Researcher: The target is the CRAL-TRIO domain of human SEC14-like protein 5.

Target sequence: PPALLEEFYAGGWHYQDIDGRPLYILRLGQMDTKGLMKAVGEEALLRHVLSVNEEGQKRCEGSTRQLGRPISSWTCLLDLEGLNMRHLWRPGVKALLRMIEVVEDNYPETLGRLLIVRAPRVFPVLWTLISPFINENTRRKFLIYSGSNYQGPGGLVDYLDREVIPDFLGGESVCNV

Starting minibinder: MSEEEIKKAHEKHVKEVAKAMKEAIKEVKKEGFSLPMQRMILAIMAYQIKKLKEKDLDVSLLDEVLQEFINYVEENE

A model of the two together, with the target as the first chain:
Amino acid sequence: PPALLEEFYAGGWHYQDIDGRPLYILRLGQMDTKGLMKAVGEEALLRHVLSVNEEGQKRCEGSTRQLGRPISSWTCLLDLEGLNMRHLWRPGVKALLRMIEVVEDNYPETLGRLLIVRAPRVFPVLWTLISPFINENTRRKFLIYSGSNYQGPGGLVDYLDREVIPDFLGGESVCNV
Amino acid sequence: MSEEEIKKAHEKHVKEVAKAMKEAIKEVKKEGFSLPMQRMILAIMAYQIKKLKEKDLDVSLLDEVLQEFINYVEENE
């Protein structure tokens, strides 16, 4: 149901990055993903993910018009604070892999940049296992920050203005995601 | 693409996956993750091997690596 997804899916569009790409923020560790999947089902979650991609394309069209130059991809900021074993159960992992496959099949080349911050200690292992499954062009778009390296020079400010960086990541923007 | 080129690409991909599995296992042993986490990592590896088998690739190298990790996880139970 759309109301449950709107309230409990911890993602939302938030201005643009420094290059004019729409910015989508997903706080995966803040979601009760198992509870949400039980409440709405895998198919409703997939439809929601696809609708986010449709909205992303609309926002790229808007940026293109506003800036007068082509913007054909968007940036995702993935905040993994709070990610733990409750997010990593077998049916959920299988669903995630299916959703990645469906998104890549239907929305190729829509991801311009994926910024990953506050990842748990296990994340490098998961990344190592998953990365051969992801095509090389897509892998180049992943920027994974260790520890606090997302802060300060060389961090998120390389891609996001301080006025856009969420306050929960040390920026100046009030972000209700 | 020739049959030889396809076979070579498949072998390269299987070797890439094998390398990833070995690196992941090495990191698991180094960091000492919990048994539930070890089981989840094992499940991901098994799923990847299943997908490659469905594409008719020779995964015998991957089955060997997986079995070594299964043995490790069982020793920790």
């Amino acid at each position: 149901p759309p109301a449950l997804l709107e309230e409990f899916y911890a993602g939302g569009w938030h201005y643009q990055d420094i290059d004019g790409r729409p910015l989508y923020i997903l706080r995966l560790g803040q979601m009760d993903t198992k509870g949400l999947m039980k409440a709405v089902g895998e198919e409703a979650l997939l439809r929601h993910v696809l609708s986010v991609n449709e909205e992303g394309q609309k926002r790229c069209e808007g940026s293109t018009r506003q800036l007068g130059r082509p913007i054909s991809s968007w940036t995702c900021l993935l905040d993994l604070e709070g990610l733990n074993m409750r997010h990593l159960w077998r049916p959920g992992v299988k669903a995630l892999l299916r959703m990645i496959e469906v998104v890549e099949d239907n929305y190729p080349e829509t991801l311009g940049r994926l910024l990953i911050v506050r990842a748990p200690r296990v994340f490098p292992v998961l990344w190592t296992l998953i990365s051969p499954f992801i095509n090389e062009n897509t892998r180049r778009k992943f920027l994974i920050y260790s520890g606090s390296n997302y802060q300060g020079p060389g961090g998120l400010v390389d891609y996001l203005d301080r006025e856009v960086i969420p306050d929960f990541l040390g920026g100046e923007s009030v972000c209700n995601v | 693409m020739s049959e030889e080129e396809i076979k070579k690409a498949h072998e390269k991909h299987v070797k890439e996956v094998a390398k990833a599995m070995k690196e992941a296992i090495k990191e698991v042993k180094k960091e000492g993750f919990s048994l539930p986490m070890q089981r989840m990592i094992l499940a991901i590896m098994a799923y990847q091997i299943k997908k490659l088998k469905e594409k008719d690739l020779d995964v015998s190298l991957l089955d060997e690596v997986l079995q070594e990790f299964i043995n490790y996880v069982e020793e920790n139970e």

Modeller: All structures and outcomes here are computed predictions, untested by experiment.

Researcher: The first step changes binder Met40 to Trp in helix 2, where the methionine rests on target Leu88. Does the variant gain or lose affinity?

Modeller: Neither; predicted affinity is conserved, so the start remains the running best. Trp40 touches target Met85, Leu88, Trp89, Val93 and Leu126 and hydrogen bonds to the Leu88 backbone. This broader contact brings no evident benefit.

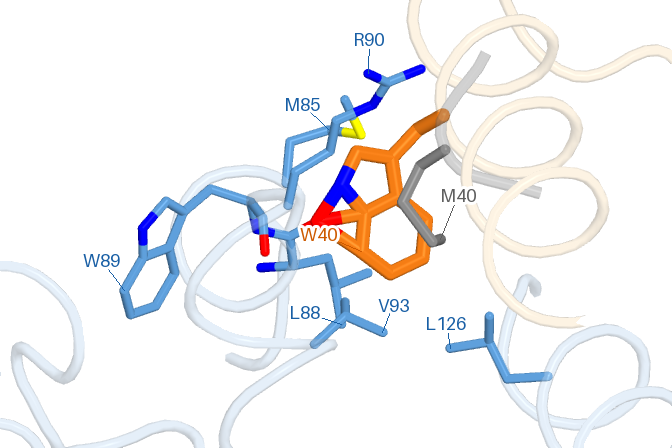
Binder Met40 to Trp, with the old side chain gray, the new one orange, and target Met85, Leu88, Trp89, Arg90, Val93 and Leu126 blue. In every panel, a dashed line is a polar contact in that particular model; the discussion ignores those that don't recur across predictions.

Researcher: Binder Met37, also in helix 2, contacts target Met85, Leu88 and Val122. Does binding rise after Met37 to Ile?

Modeller: No, predicted binding stays flat, and the edit is dropped. Ile37 keeps target Met85 and Val122 but loses Leu88, suggesting that this particular contact is dispensable.

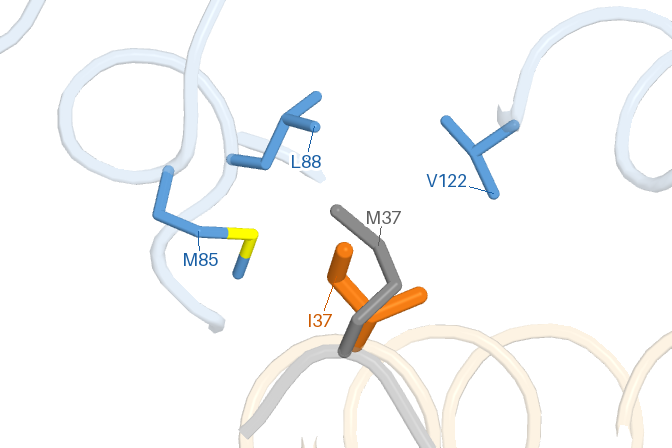
Binder Met37 to Ile, beside target Met85, Leu88 and Val122.

Researcher: In helix 1, binder His13 lies against target Pro132. Would you expect His13 to Phe to help engagement?

Modeller: No, modelled engagement seems unaffected, so His13 stays. Phenylalanine touches both Pro132 and Phe133 on the target, but the added aromatic contact apparently counts for little.

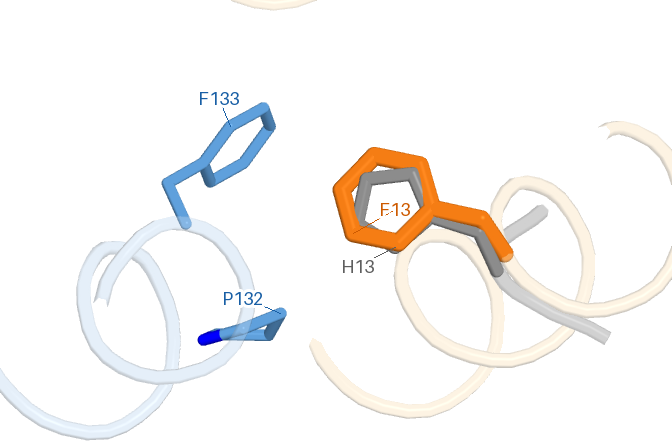
Binder His13 to Phe, beside target Pro132 and Phe133.

Researcher: Binder Ile44 in helix 2 meets target Val93 and Leu129. Does Ile44 to Trp enhance binding?

Modeller: No, predicted binding is unaltered, and Ile44 stays. Tryptophan keeps target Val93 and trades Leu129 for Leu126 and Ile130, while binder Tyr47 loses target Leu97. Exchanging one set of hydrophobic contacts for another may simply break even.

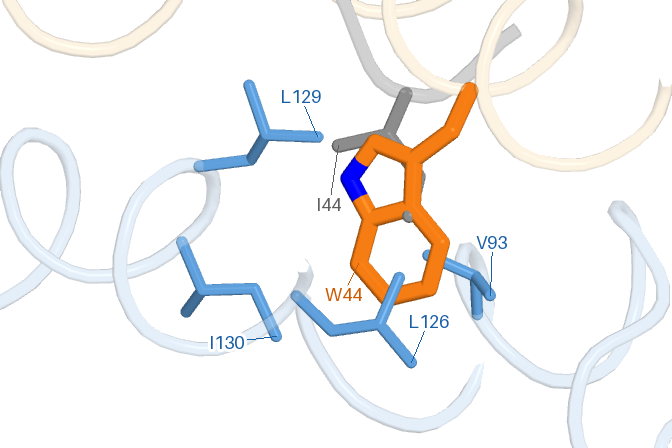
Binder Ile44 to Trp, with target Val93, Leu126, Leu129 and Ile130.

Researcher: Binder Val28 in helix 1 only grazes target Val125. What do you predict for complex formation after Val28 to Ile?

Modeller: It is predicted to be unaffected, so the edit is set aside. The larger side chain settles against target Val125, but binder Ile41 shifts from that residue to target Leu126, so packing seems merely redistributed.

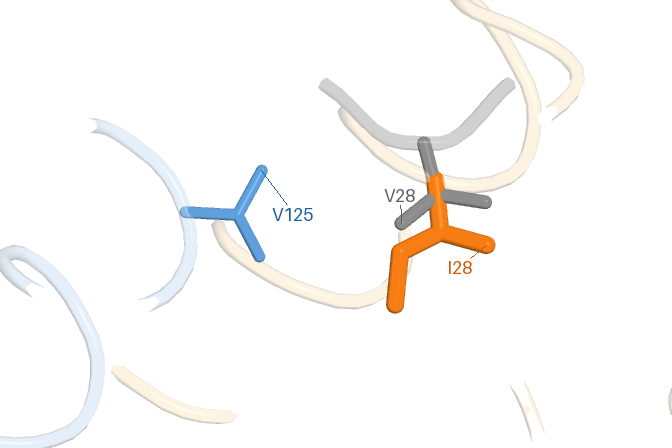
Binder Val28 to Ile, beside target Val125.

Researcher: Binder Glu16 in helix 1 makes marginal contact with target Pro132. Would Glu16 to Gln compromise the binder's hold?

Modeller: Unlikely; the predicted hold stays the same, and Glu16 is retained. Glutamine also just brushes target Pro132, and the negative charge appears to matter little in this design.

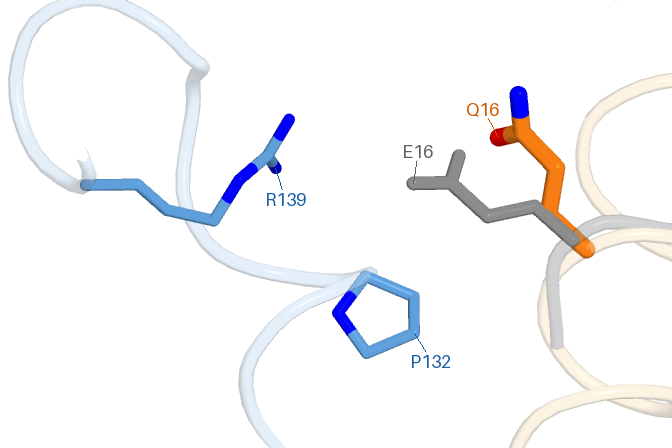
Binder Glu16 to Gln, with target Pro132 and Arg139.

Researcher: Binder Phe69 in helix 3 has no lasting contact with the target. Does Phe69 to Tyr gain or lose affinity?

Modeller: Neither, by prediction, and the start is still the running best. Tyrosine also stays clear of the target, so its hydroxyl probably has no partner there.

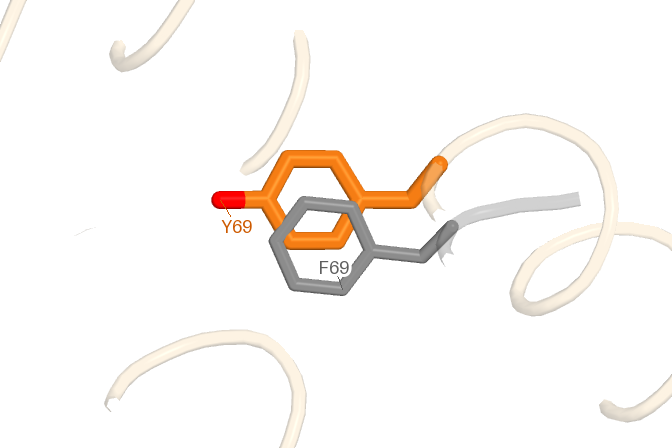
Binder Phe69 to Tyr, with no target residue near enough to show.

Researcher: Back at binder Ile44, which sits against target Val93 and Leu129, does binding rise with Ile44 to Phe?

Modeller: No, it stays level in the prediction, and isoleucine remains. Phe44 keeps both contacts and adds target Ile130, while binder Met37 loses target Leu88 and binder Tyr47 loses target Leu97. With both aromatics neutral, extra bulk here seems tolerated but unrewarded.

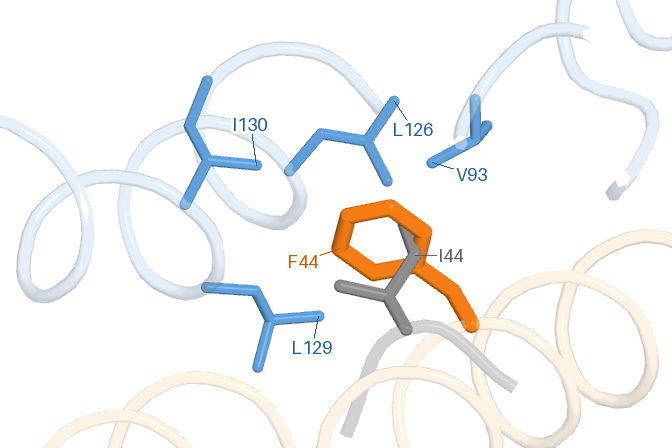
Binder Ile44 to Phe, with target Val93, Leu126, Leu129 and Ile130.

Researcher: Binder Gln48 in helix 2 hydrogen bonds to the backbone of target Leu129. Would you expect Gln48 to Leu to help?

Modeller: Yes, it is predicted to help slightly, and this becomes the running best. Leu48 gives up the hydrogen bond and nestles against target Leu129 and Phe133. Binder Met21, Val28 and Ile41 also gain contacts with target Leu129, Val125 and Val122, respectively. In this setting, nonpolar packing may narrowly outweigh the lost bond.

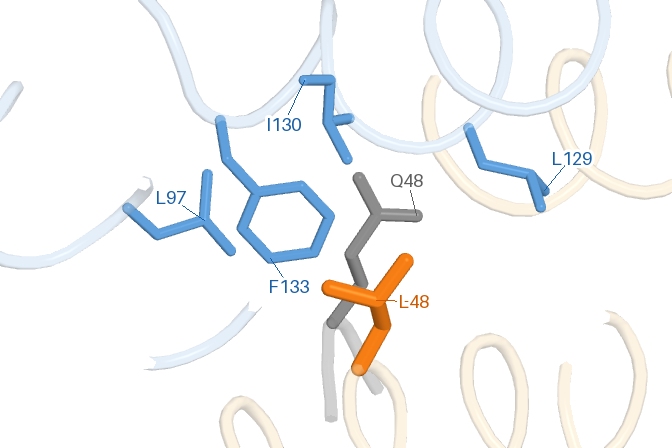
Binder Gln48 to Leu, with target Leu97, Leu129, Ile130 and Phe133.

Researcher: In that design, neighbouring binder Tyr47 leans on target Arg90 and Lys94. Does Tyr47 to Thr enhance binding?

Modeller: Yes, it enhances predicted binding, and the edit joins Leu48 in the running best. Thr47 hydrogen bonds to target Arg90 and touches Val93. Binder Leu48 and Lys51 now reach target Leu97, and binder Lys55 forms a salt bridge with target Glu101. A small polar residue probably suits the arginine while letting the helix seat more closely.

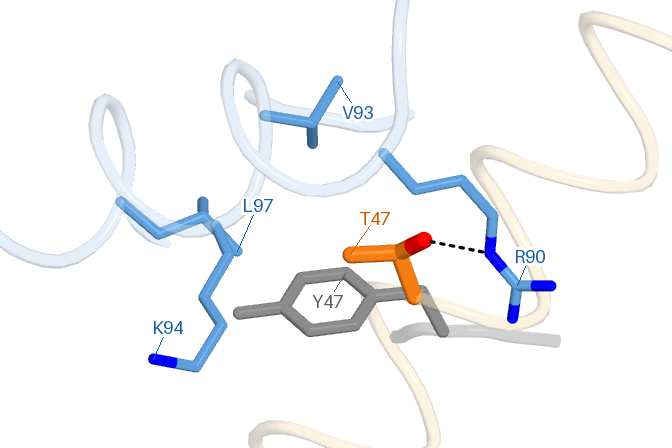
Binder Tyr47 to Thr, with target Arg90, Val93, Lys94 and Leu97.

Researcher: This step combines binder Met21 to Val and Val28 to Leu in helix 1 with Met40 to Trp and Leu48 to Met in helix 2. Beforehand, Met21 touches target Leu129, Val28 touches target Val125, Met40 meets target Met85 and Leu88, and Leu48 meets target Leu97, Leu129 and Phe133. What happens to complex formation?

Modeller: It is predicted to be strongly disfavoured, and none of these edits is kept. Val21 and Leu28 scarcely reach their partners, and Met48 loses target Leu97. Trp40 hydrogen bonds to the backbones of target Met85 and Leu88 and extends to Val122 and Leu126, but binder Phe33, Pro36 and Ala43 each lose a contact. Looser packing across both helices may be responsible. No single edit can be blamed, and Trp40 alone is neutral in the starting design.

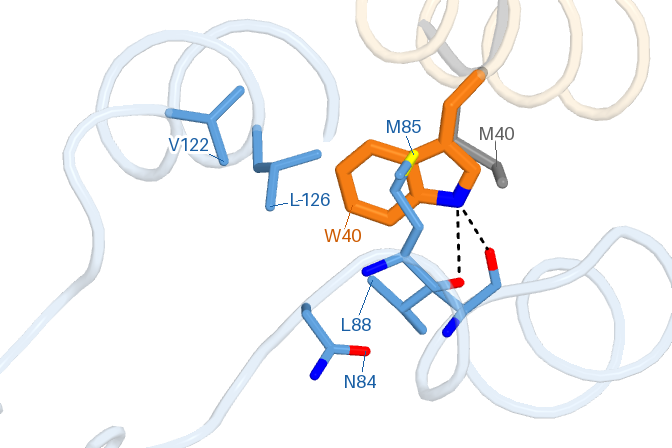
Binder Met40 to Trp, with target Asn84, Met85, Leu88, Val122 and Leu126.

Researcher: Binder Glu27 in helix 1 lies against target Val125. Would Glu27 to Gln compromise the hold?

Modeller: Unlikely; the modelled hold is about the same, and the running best stands. Gln27 keeps target Val125 and hydrogen bonds to Thr128, while binder Met21 and Ile41 each lose a contact, possibly offsetting the bond.

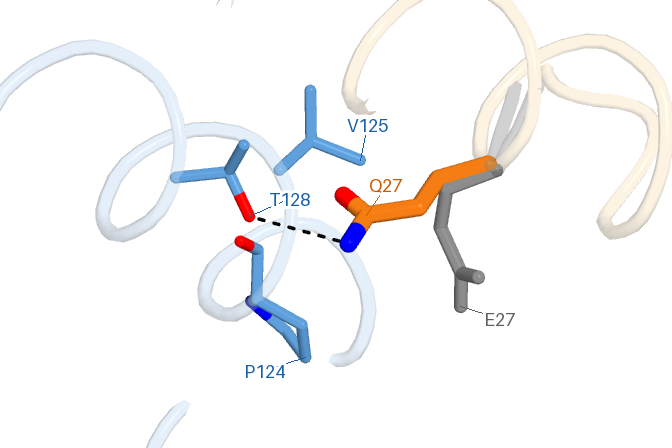
Binder Glu27 to Gln, with target Pro124, Val125 and Thr128.

Researcher: With binder Glu27 still against target Val125, does Glu27 to Trp gain or lose affinity?

Modeller: Neither; computed affinity is conserved, and the edit is dropped. The ring covers target Pro124 and Val125, while binder Val28 loses its contact with the latter. This position seems to accept quite different side chains.

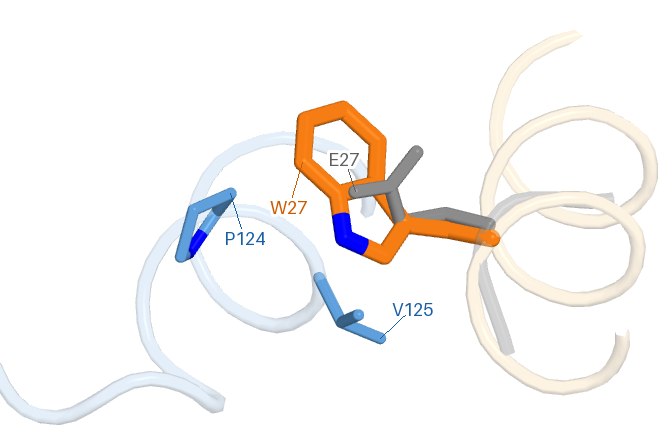
Binder Glu27 to Trp, beside target Pro124 and Val125.

Researcher: Binder Ile41 in helix 2 contacts target Val122 and Val125. Does binding rise after Ile41 to Trp?

Modeller: No, predicted binding stays flat, so Ile41 remains. Tryptophan adds target Leu88, Leu126 and Leu129, but binder Met21, Phe33 and Pro36 each lose a contact. The ring may gain its packing at their expense.

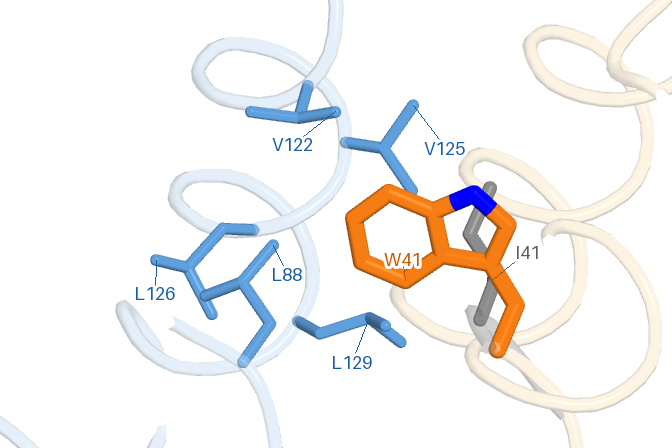
Binder Ile41 to Trp, with target Leu88, Val122, Val125, Leu126 and Leu129.

Researcher: Binder Glu31 in helix 1 makes a salt bridge and a backbone hydrogen bond with target Arg121. Would you expect Glu31 to Ala to help engagement?

Modeller: No, predicted engagement seems unaffected, and Glu31 stays. Alanine loses the salt bridge but preserves the backbone bond, suggesting that the charge pair contributes little.

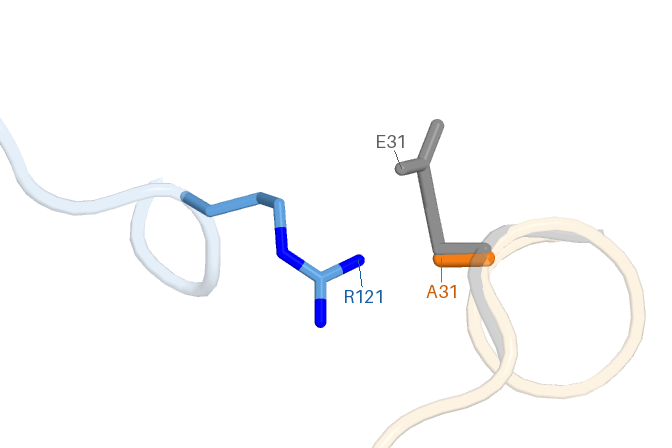
Binder Glu31 to Ala, beside target Arg121.

Researcher: This step combines binder Ala20 to Asn and Glu27 to Gln in helix 1 with Met37 to Ile and Lys51 to Phe in helix 2. Beforehand, Ala20 touches target Thr128 and Pro132, Glu27 touches target Val125, and Met37 meets target Met85 and Val122. Lys51 lies against target Leu97 and Phe133 and forms a salt bridge with Glu101. Does the variant enhance binding?

Modeller: Yes, it slightly enhances predicted binding, and all four edits enter the running best. Asn20 keeps the alanine's contacts and hydrogen bonds to target Ser131 and the Thr128 backbone. Gln27 also bonds to target Thr128, while Ile37 only skims target Val122. Phe51 retains target Leu97 and Phe133 without the salt bridge. The new hydrogen bonds or the ring on that nonpolar patch may help. Gln27 and Ile37 are each neutral alone in earlier steps, but no variant isolates the source of the gain.

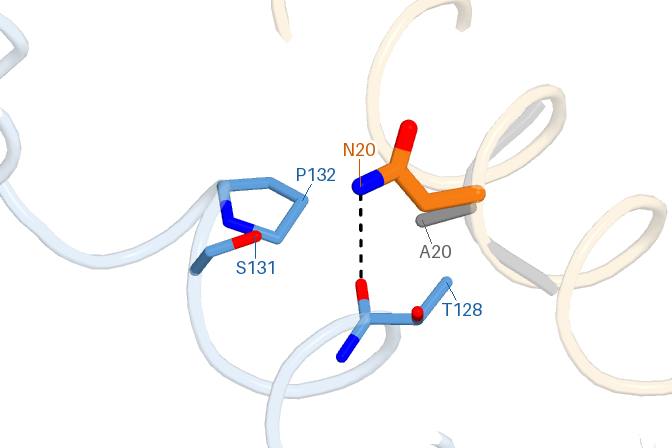
Binder Ala20 to Asn, with target Thr128, Ser131 and Pro132.

Researcher: Binder Ala43 in helix 2 touches target Arg90. What do you predict for Ala43 to Gln?

Modeller: Complex formation is predicted to be unaffected, and Ala43 stays. Glutamine rests against the same arginine without forming a hydrogen bond, so its polar end probably adds little.

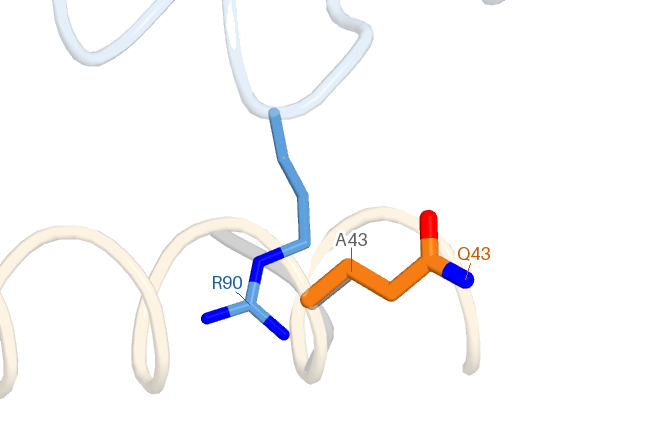
Binder Ala43 to Gln, beside target Arg90.

Researcher: Binder Leu48 contacts target Leu97, Leu129 and Phe133. Would Leu48 to Gln, restoring the starting residue, compromise the hold?

Modeller: Unlikely; the predicted hold stays the same, and Leu48 is retained. Gln48 loses target Leu97 but regains the bond to the Leu129 backbone and still touches Leu129 and Phe133. Leucine's earlier slight advantage seems to depend on its surroundings, perhaps because binder Phe51 now covers the same patch.

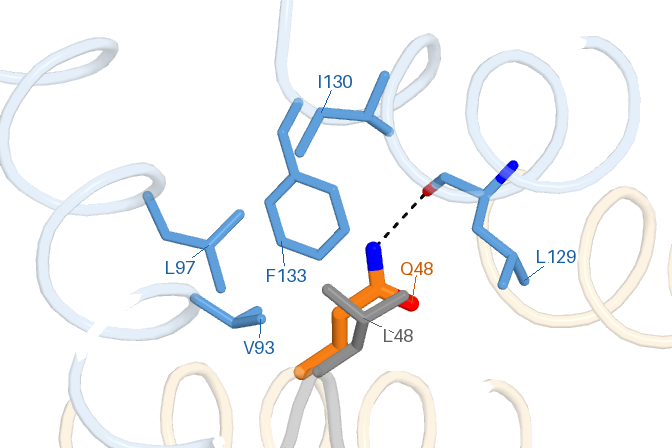
Binder Leu48 to Gln, with target Val93, Leu97, Leu129, Ile130 and Phe133.

Researcher: Which design is best overall?

Modeller: The one carrying Ala20 to Asn, Glu27 to Gln, Met37 to Ile, Tyr47 to Thr, Gln48 to Leu and Lys51 to Phe. It is predicted to be far better than the start, and its interface is modelled with confidence.

Its sequence is: MSEEEIKKAHEKHVKEVAKNMKEAIKQVKKEGFSLPIQRMILAIMATLIKFLKEKDLDVSLLDEVLQEFINYVEENE

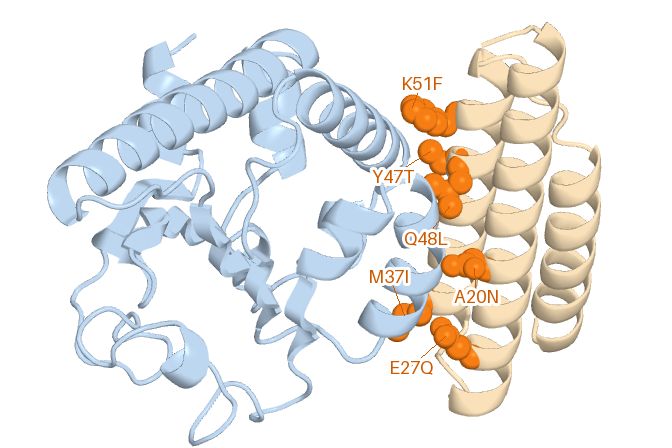
The whole final complex, with the target pale blue, the binder pale orange and side chains that differ from the start as orange spheres.

Researcher: What does this target want from a binder?

Modeller: The predictions favour two helices covering a mostly nonpolar surface. Binder Met21, Ala24, Met45 and Leu48 gather around target Leu129, while binder Val28, Ile41 and the loop residue Phe33 cover target Val125. Binder Met40 meets target Met85 and Leu88, and binder Ile44 meets target Val93. Binder Leu48 and Phe51 cover target Leu97 and Phe133, although glutamine serves about as well at 48 in the final design.

Around that surface, they favour well-placed polar groups. The clearest single gain comes from replacing tyrosine at binder position 47 with a small hydrogen-bonding threonine facing target Arg90. Amides at binder positions 20 and 27 suit the region of target Thr128 and Ser131, though their benefit appears only within a combination.

They give no reason to add aromatic bulk at binder positions 27, 40, 41 or 44 just to reach more residues, or to rely on the charges at 16 and 31. Above all, they favour avoiding combinations that loosen several hydrophobic contacts at once, as accompanies the large predicted loss when 21, 28, 40 and 48 change together.